The starting design was a nanobody (VHH) modelled against a Sel1 repeat family protein from Acinetobacter, possibly one domain of it. It lay across a helical surface and the adjoining glycine-rich loop. Every structure and every effect reported here was computed rather than measured.

Target sequence: MASKQEDASAQNALGIIYLRGLGGDKDLSKGEYYYRLAANKNHENAQLQLALILLNSKKSNNLKEAKEWLEKASLNGNIEAKDKLREIENK

Starting binder sequence: QVQLVESGGGLVQPGGSLRLSCAASRSLSRFFLMGWYRQAPGKERESVASHLVYGITRYADSVKGRFTISRDNAKNTVYLQMNSLKPEDTAVYYCTTNEYNDDPQSWGQGTQVTVSS

A model of the two together, with the target as the first chain:
Amino acid sequence: MASKQEDASAQNALGIIYLRGLGGDKDLSKGEYYYRLAANKNHENAQLQLALILLNSKKSNNLKEAKEWLEKASLNGNIEAKDKLREIENK
Amino acid sequence: QVQLVESGGGLVQPGGSLRLSCAASRSLSRFFLMGWYRQAPGKERESVASHLVYGITRYADSVKGRFTISRDNAKNTVYLQMNSLKPEDTAVYYCTTNEYNDDPQSWGQGTQVTVSS
């Protein structure tokens, strides 16, 4: 249980590192990959960030998946995810 | 804010070595990233070597096997050991840090490294 949460935190950090290019080149594919691993382990920031990546992809099937991740992040207490859901639903 | 002071730059012949130091005003255990970037004239600043959270290290491909980043927490200092230096390594080297992943990076004033025969 605790080991799984530490793994998710490290995976979320790797998502940030690759997406932003901290200490190296950006690698958006690796950023998304690590965020997805952390999101599947219920990491709330990773769920938000994965959703934002999916929303930016311009693929229509990704909108449904993104909303599902935003709902999960919101349930985990992420206020930014809740605000993003509200923004999308007002369209 | 954190103060970063670099030292150890200079003029060296190709194949030589230098050791850069960066003294931080705070404990290194509080940093998401602490490491080294460089900027050659007319080029964009690029990462060289970084120590990140969870024991992650990153090196530029051009320096792997030649440069080593290390830390001395008792002295709040990070080091860059640069071996087998090449003219292409000529640049101003900057120490940098993020305390949190979303903070702007803090930067030192830089130290010049010149590799010339």

Numbering runs sequentially along each chain, without an antibody scheme. Binder F32 and L33 (CDR1) and L52, Y54 and I56 (CDR2) covered a nonpolar patch made of target A10, A13, L14, I17 and L22. Binder Y37 and S47 (framework) and R58 (CDR2) hydrogen-bonded to the backbone of the target loop. Each mutant was made from, and compared with, the current lead, initially this design.

F32->L + L33->D + L52->S + I56->V altered four residues that together touched target A13, L14, I17 and L22. The mutant was predicted to have sharply reduced affinity, and no reliable pose emerged. Smaller or polar side chains probably covered the nonpolar patch poorly, although no single mutation could be blamed.

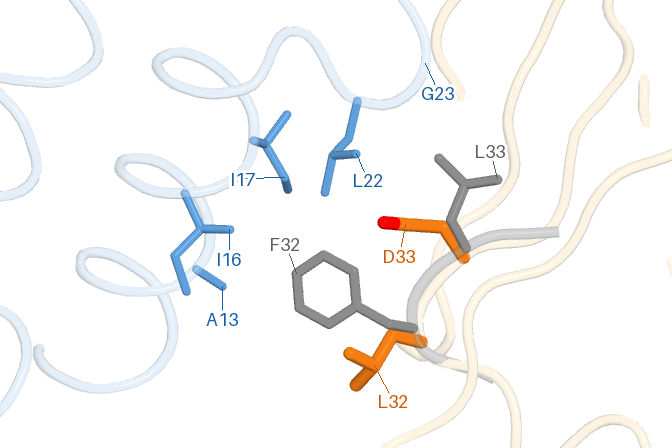
F32->L + L33->D overlaid on the lead's pose near target A13, I17 and L22, with old side chains gray, new ones orange and target residues blue. These views use one predicted model apiece and draw its polar contacts as dashes; the text goes by what most predictions agree on, which may be fewer bonds.

V53->T replaced a CDR2 valine that only grazed target A13. Our calculations indicated that it disfavored complex formation. The threonine packed against target A10 and L14, but bringing a hydroxyl to this nonpolar surface may have cost more than the contacts returned.

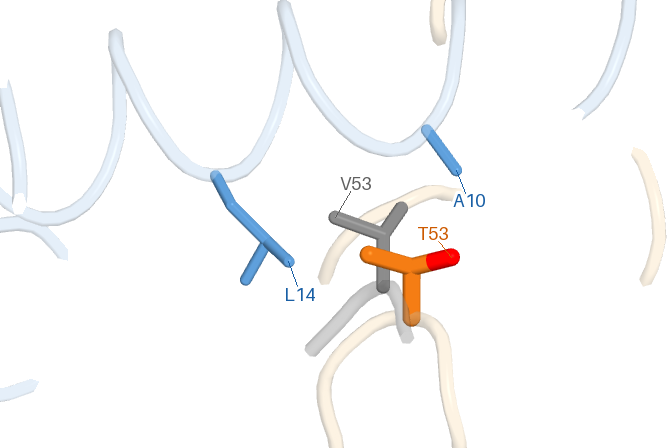
V53->T beside target A10 and L14.

In S50->H + R58->N + N98->D + N101->I, the best-connected original residue was R58, which lay against target Y18, G23 and G24 and hydrogen-bonded to the backbone of L22 and D25. Binder S50 and N98 brushed target G23 and L22, respectively, and N101 had no steady partner. The modelled hold on the target loosened greatly, with no dependable pose. Loss of the arginine was a plausible contributor.

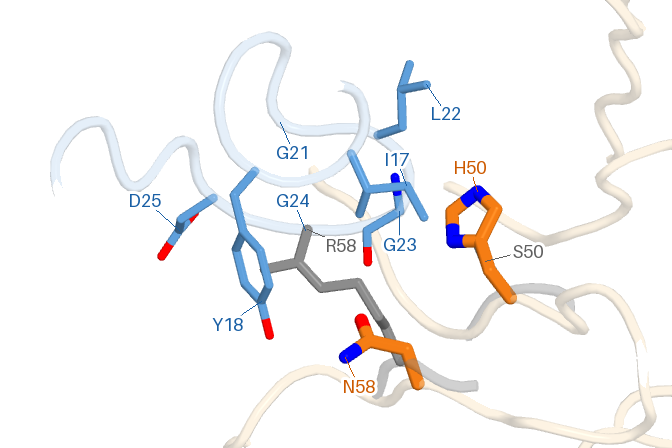
R58->N + S50->H overlaid on the lead's pose near target Y18 and loop G21 to D25.

S50->N + L52->D + Y54->F + D102->G was examined next. Binder L52 and Y54 had rested on target I17 and A10, S50 had skimmed G23, and D102 had lacked a stable contact. Predicted binding was greatly diminished, and the binder could not be placed with confidence. A carboxylate facing target I17 was one likely liability.

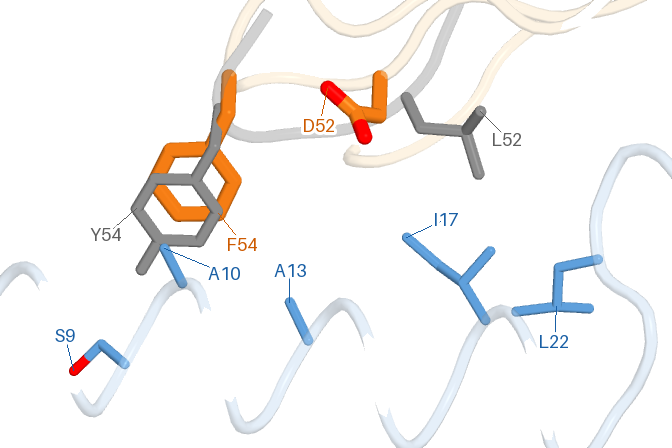
Y54->F + L52->D overlaid on the lead's pose near target A10, A13 and I17.

R58->H changed only the arginine that spanned target Y18 and the loop backbone. It was a setback for computed binding and left the pose uncertain. Histidine presumably lacked the reach and the multiple hydrogen-bond donors that let arginine engage backbone carbonyls.

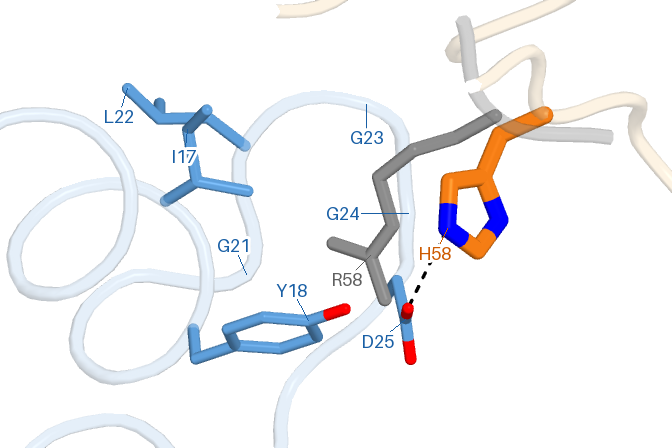
R58->H beside target Y18 and loop G21 to D25.

F32->L, on its own, shortened the side chain touching target A13, I17 and L22. This was predicted to be an affinity-reducing change. Leucine kept A13 and I17 but no longer reached L22, suggesting that coverage of that target residue mattered in this lead.

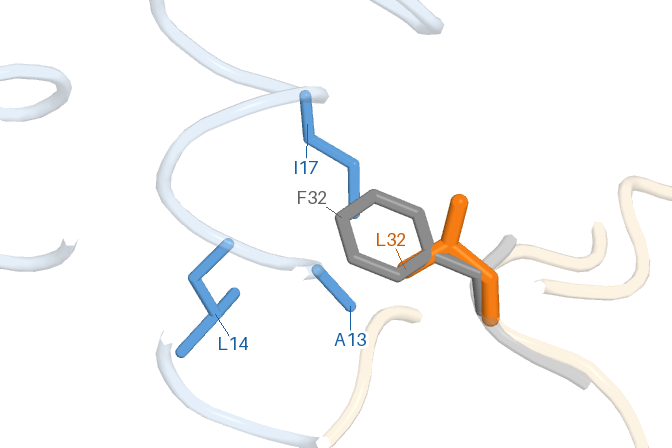
F32->L beside target A13, L14 and I17.

S50->K + L52->M + Y54->T + R58->I rewrote the CDR2 residues facing target A10, I17, Y18 and the loop. Calculations indicated that the set strongly disfavored complex formation, and they gave no trustworthy pose. Among other losses, isoleucine could not supply the arginine's side-chain hydrogen bonds.

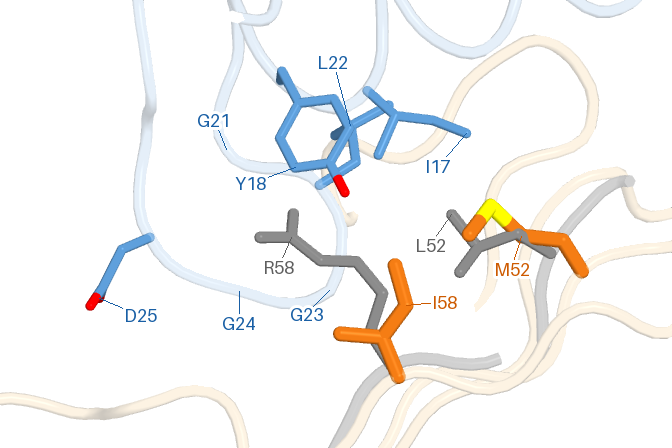
R58->I + L52->M overlaid on the lead's pose near target I17, Y18 and the loop.

N101->L replaced a CDR3 asparagine with no steady target contact. The predicted hold tightened, and this mutant became the current lead. The leucine packed against target L22, while binder F32 lost its contact with I17. Added nonpolar cover for L22 probably explained the gain at this stage.

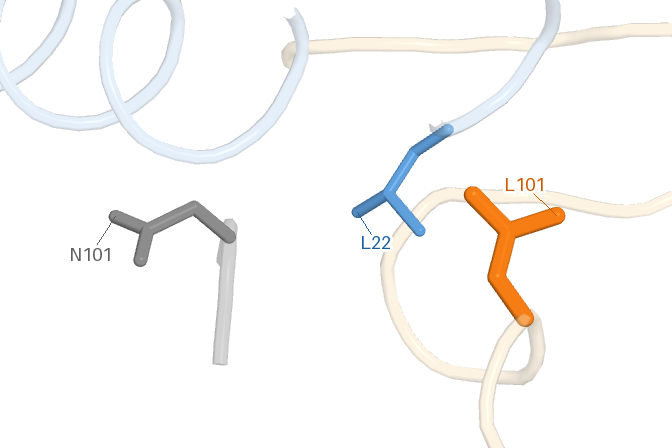
N101->L beside target L22.

L52->E was examined at a position that now contacted both target L14 and I17. Modelled binding was severely diminished, and no convincing pose remained. Burying a charge against two aliphatic side chains would mean shedding water with no compensating partner, the likely cause.

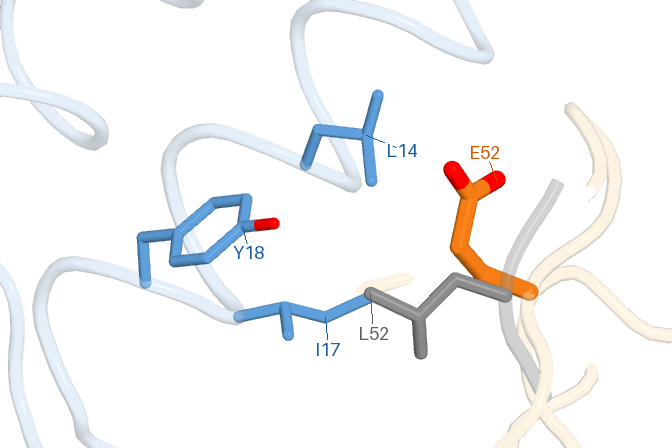
L52->E overlaid on the lead's pose near target L14, I17 and Y18.

F32->G + N98->W + D102->Q + Q105->L combined changes in CDR1 and CDR3. In the lead, F32 lay on target S9, A10 and A13, D102 formed a salt bridge with target R20, and N98 and Q105 had no steady partners. The combination was a predicted improvement for binding and became the current lead. W98 packed against target I16, I17 and L22, G32 just grazed I17, and Q102 and L105 made no stable contacts. Binder F31 took up target S9 and A10, and L52 reached Y18, while the salt bridge and the S47 hydrogen bond to target G23 disappeared. The broad indole, perhaps given room by the glycine, may have outweighed these losses, but no mutation was isolated.

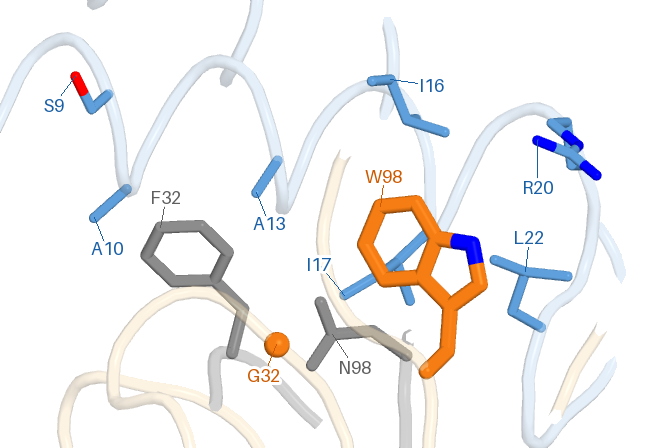
N98->W + F32->G near target A13, I16, I17, R20 and L22.

Y100->F removed the hydroxyl from a CDR3 residue in marginal contact with target N12 and I16. The change was computed to be roughly affinity-neutral and was not retained. Phenylalanine still brushed N12, and binder L52 lost its contact with target Y18. The hydroxyl appeared to contribute little.

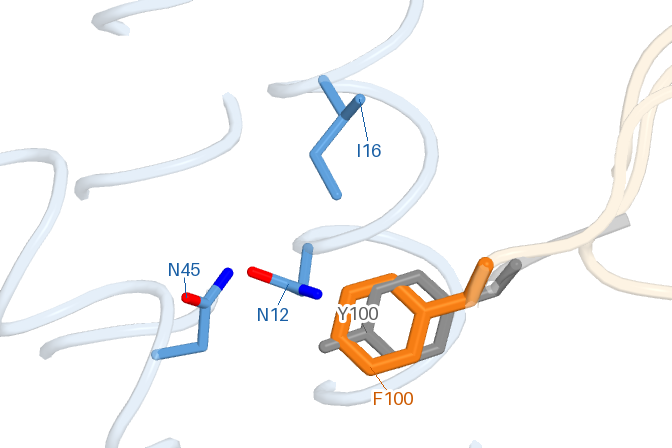
Y100->F near target N12, I16 and N45.

R58->Y exchanged the residue that packed against target Y18 and G24 and hydrogen-bonded to the L22 and D25 backbone. Our calculations indicated that it heavily disfavored complex formation, with no credible pose. As with histidine, a rigid ring seemed unable to stand in for the flexible, charged arginine.

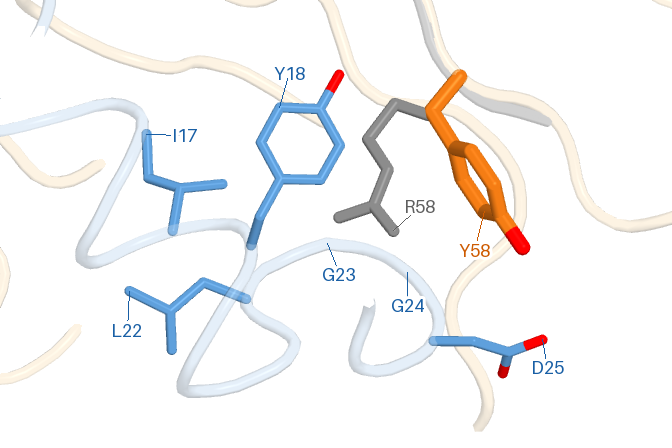
R58->Y overlaid on the lead's pose near target Y18 and loop L22 to D25.

V53->P replaced a valine that by now sat against target A10 and L14. The modelled hold tightened, making this mutant the current lead. Proline kept only the L14 contact. Elsewhere, the backbone of binder L101 gained a hydrogen bond to target R20, and R58 lost its bond to L22. The contacts did not clearly explain the gain; proline may have stiffened CDR2 while, unlike threonine, remaining nonpolar.

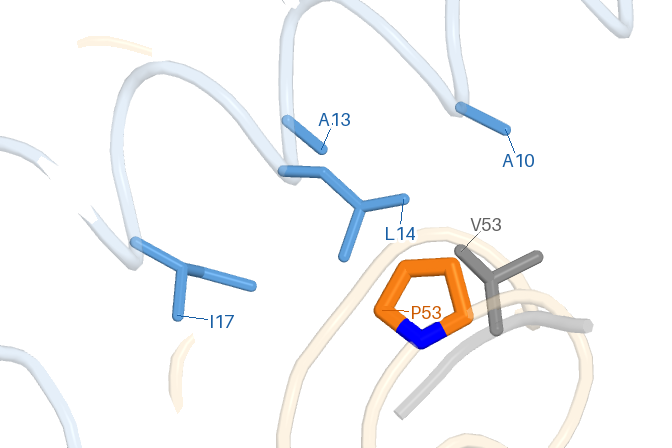
V53->P near target A10, A13, L14 and I17.

S50->G + L52->E + Y54->I + R58->S was then examined. Binder S50 and R58 had hydrogen-bonded to the backbone of target G23 and D25, L52 had covered L14, I17 and Y18, and Y54 had bonded to D7 while resting on A10 and L14. Predicted binding was greatly diminished, and the pose was unresolved. The set removed three hydrogen-bonding side chains and repeated the glutamate that had been damaging alone.

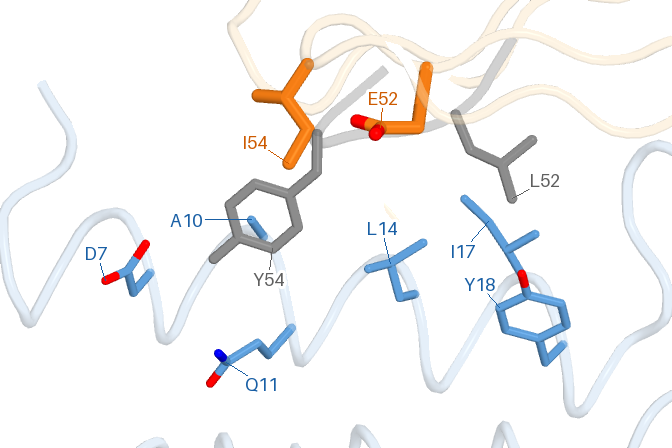
Y54->I + L52->E overlaid on the lead's pose near target D7, A10, L14 and I17.

F31->Y + L52->K + P53->S + R58->K altered F31, which lay on target E6, S9 and A10, along with CDR2 residues contacting L14, I17, Y18 and the loop. It was a major setback for computed binding, without a reliable pose. Lysine at 52 probably suited the nonpolar patch no better than glutamate; whether lysine alone could serve at 58 remained unknown.

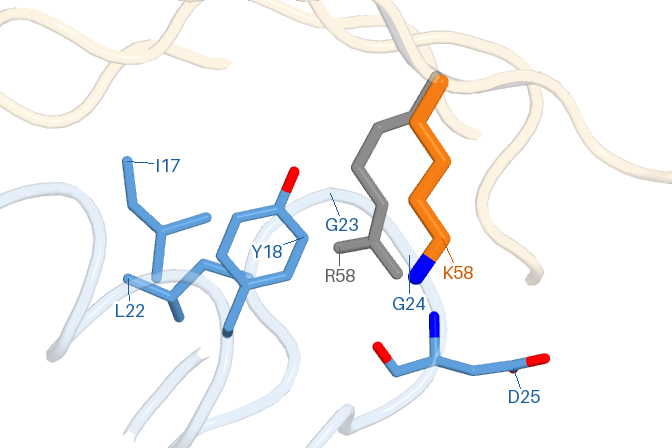
R58->K overlaid on the lead's pose near target Y18 and loop L22 to D25.

In L52->G + I56->L + W98->Y + D103->N, the first three original residues together covered target A13, L14, I16, I17, Y18 and L22, and the D103 backbone bonded to target R20. The mutant was predicted to have much lower affinity. G52 and L56 made only glancing contacts, and N103 made no steady one. Y98 touched target I16, R20 and L22 and hydrogen-bonded to R20, but left A13 and I17. Binder Y37 and S50 lost their bonds to target G23, with S50 shifting to L22, and binder L33 picked up I16. These new contacts apparently could not offset thinner packing and a disturbed grip on the loop.

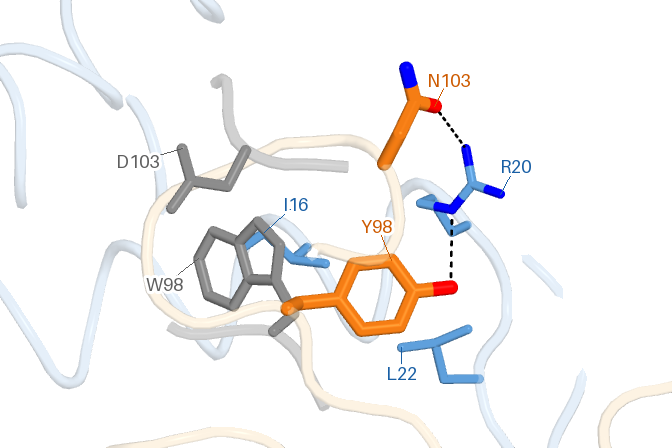
W98->Y + D103->N near target I16, R20 and L22.

Y100->N replaced a tyrosine that no longer had a steady target contact. Calculations indicated that it was about neutral toward complex formation, and the lead was kept. Asparagine found no partner either, consistent with a tolerant, peripheral position.

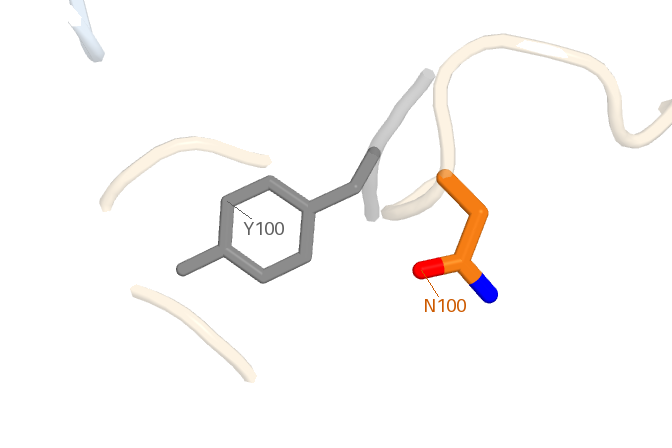
Y100->N, with no target residue close enough to be drawn.

L52->F + P53->G + Y54->G + R58->I changed CDR2 residues that engaged target D7, A10, L14, I17, Y18, G24 and D25. The predicted hold loosened markedly, and no confident placement was found. Two adjacent glycines probably removed packing and rigidity on top of the loss of R58, so phenylalanine at 52 could not be judged separately.

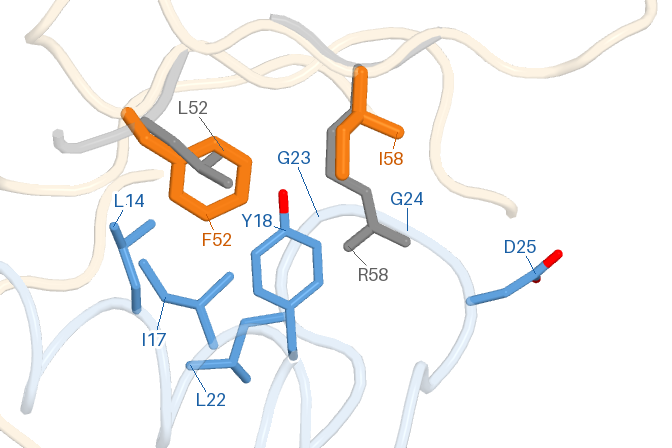
L52->F + R58->I overlaid on the lead's pose near target L14, I17, Y18 and the loop.

L101->G was examined at a residue whose remaining contact was a backbone hydrogen bond to target R20. Modelled binding was essentially unaffected, and the mutation was not retained. Glycine made no steady contact, while binder Y100 settled against target I16 and N45. The once-helpful leucine may have become dispensable after W98 took over target L22.

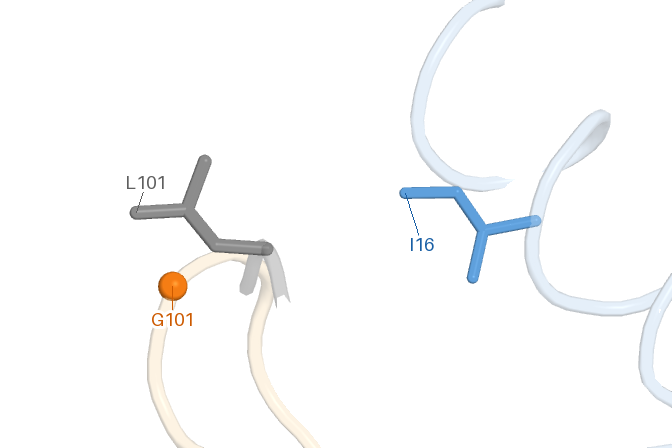
L101->G near target I16.

The best design overall was therefore the lead obtained with V53->P. It carried F32->G + V53->P + N98->W + N101->L + D102->Q + Q105->L, had a confidently modelled interface, and was predicted to bind far better than the start.

Final binder sequence: QVQLVESGGGLVQPGGSLRLSCAASRSLSRFGLMGWYRQAPGKERESVASHLPYGITRYADSVKGRFTISRDNAKNTVYLQMNSLKPEDTAVYYCTTWEYLQDPLSWGQGTQVTVSS

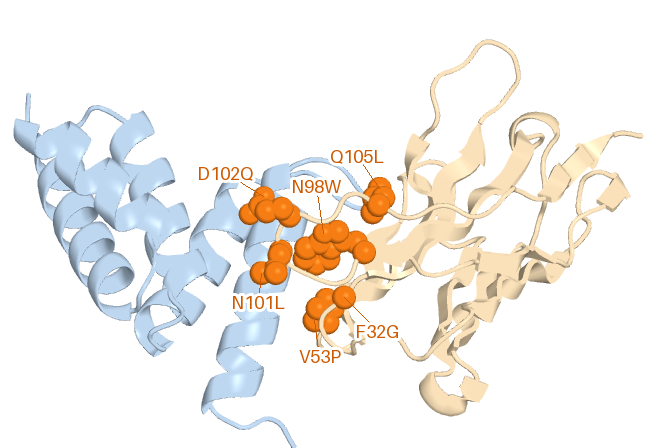
The whole final complex, with the target pale blue, the binder pale orange and side chains differing from the start as orange spheres.

Taken together, the predictions favored nonpolar cover for the target's helical face and L22, combined with hydrogen bonds to its loop backbone. The clearest preferences, supported by single mutations, were for binder R58 beside target Y18, G24 and D25, L52 on target L14, I17 and Y18, and P53 on target L14. Other positions were supported by their modelled contacts and by combined mutants: a large aromatic at 98 over target A13, I16, I17 and L22, nonpolar F31, L33, I56 and L105 around the patch, and Y54 packing while bonding to target D7. Binder Y37 and S50 bonded to the backbone of target G23, and the CDR3 backbone engaged target R20. Position 100 tolerated change, as did 101 once W98 was present. The predictions argued against charge at 52, a hydroxyl at 53, rings in place of R58, and rewriting several CDR2 contact residues at once.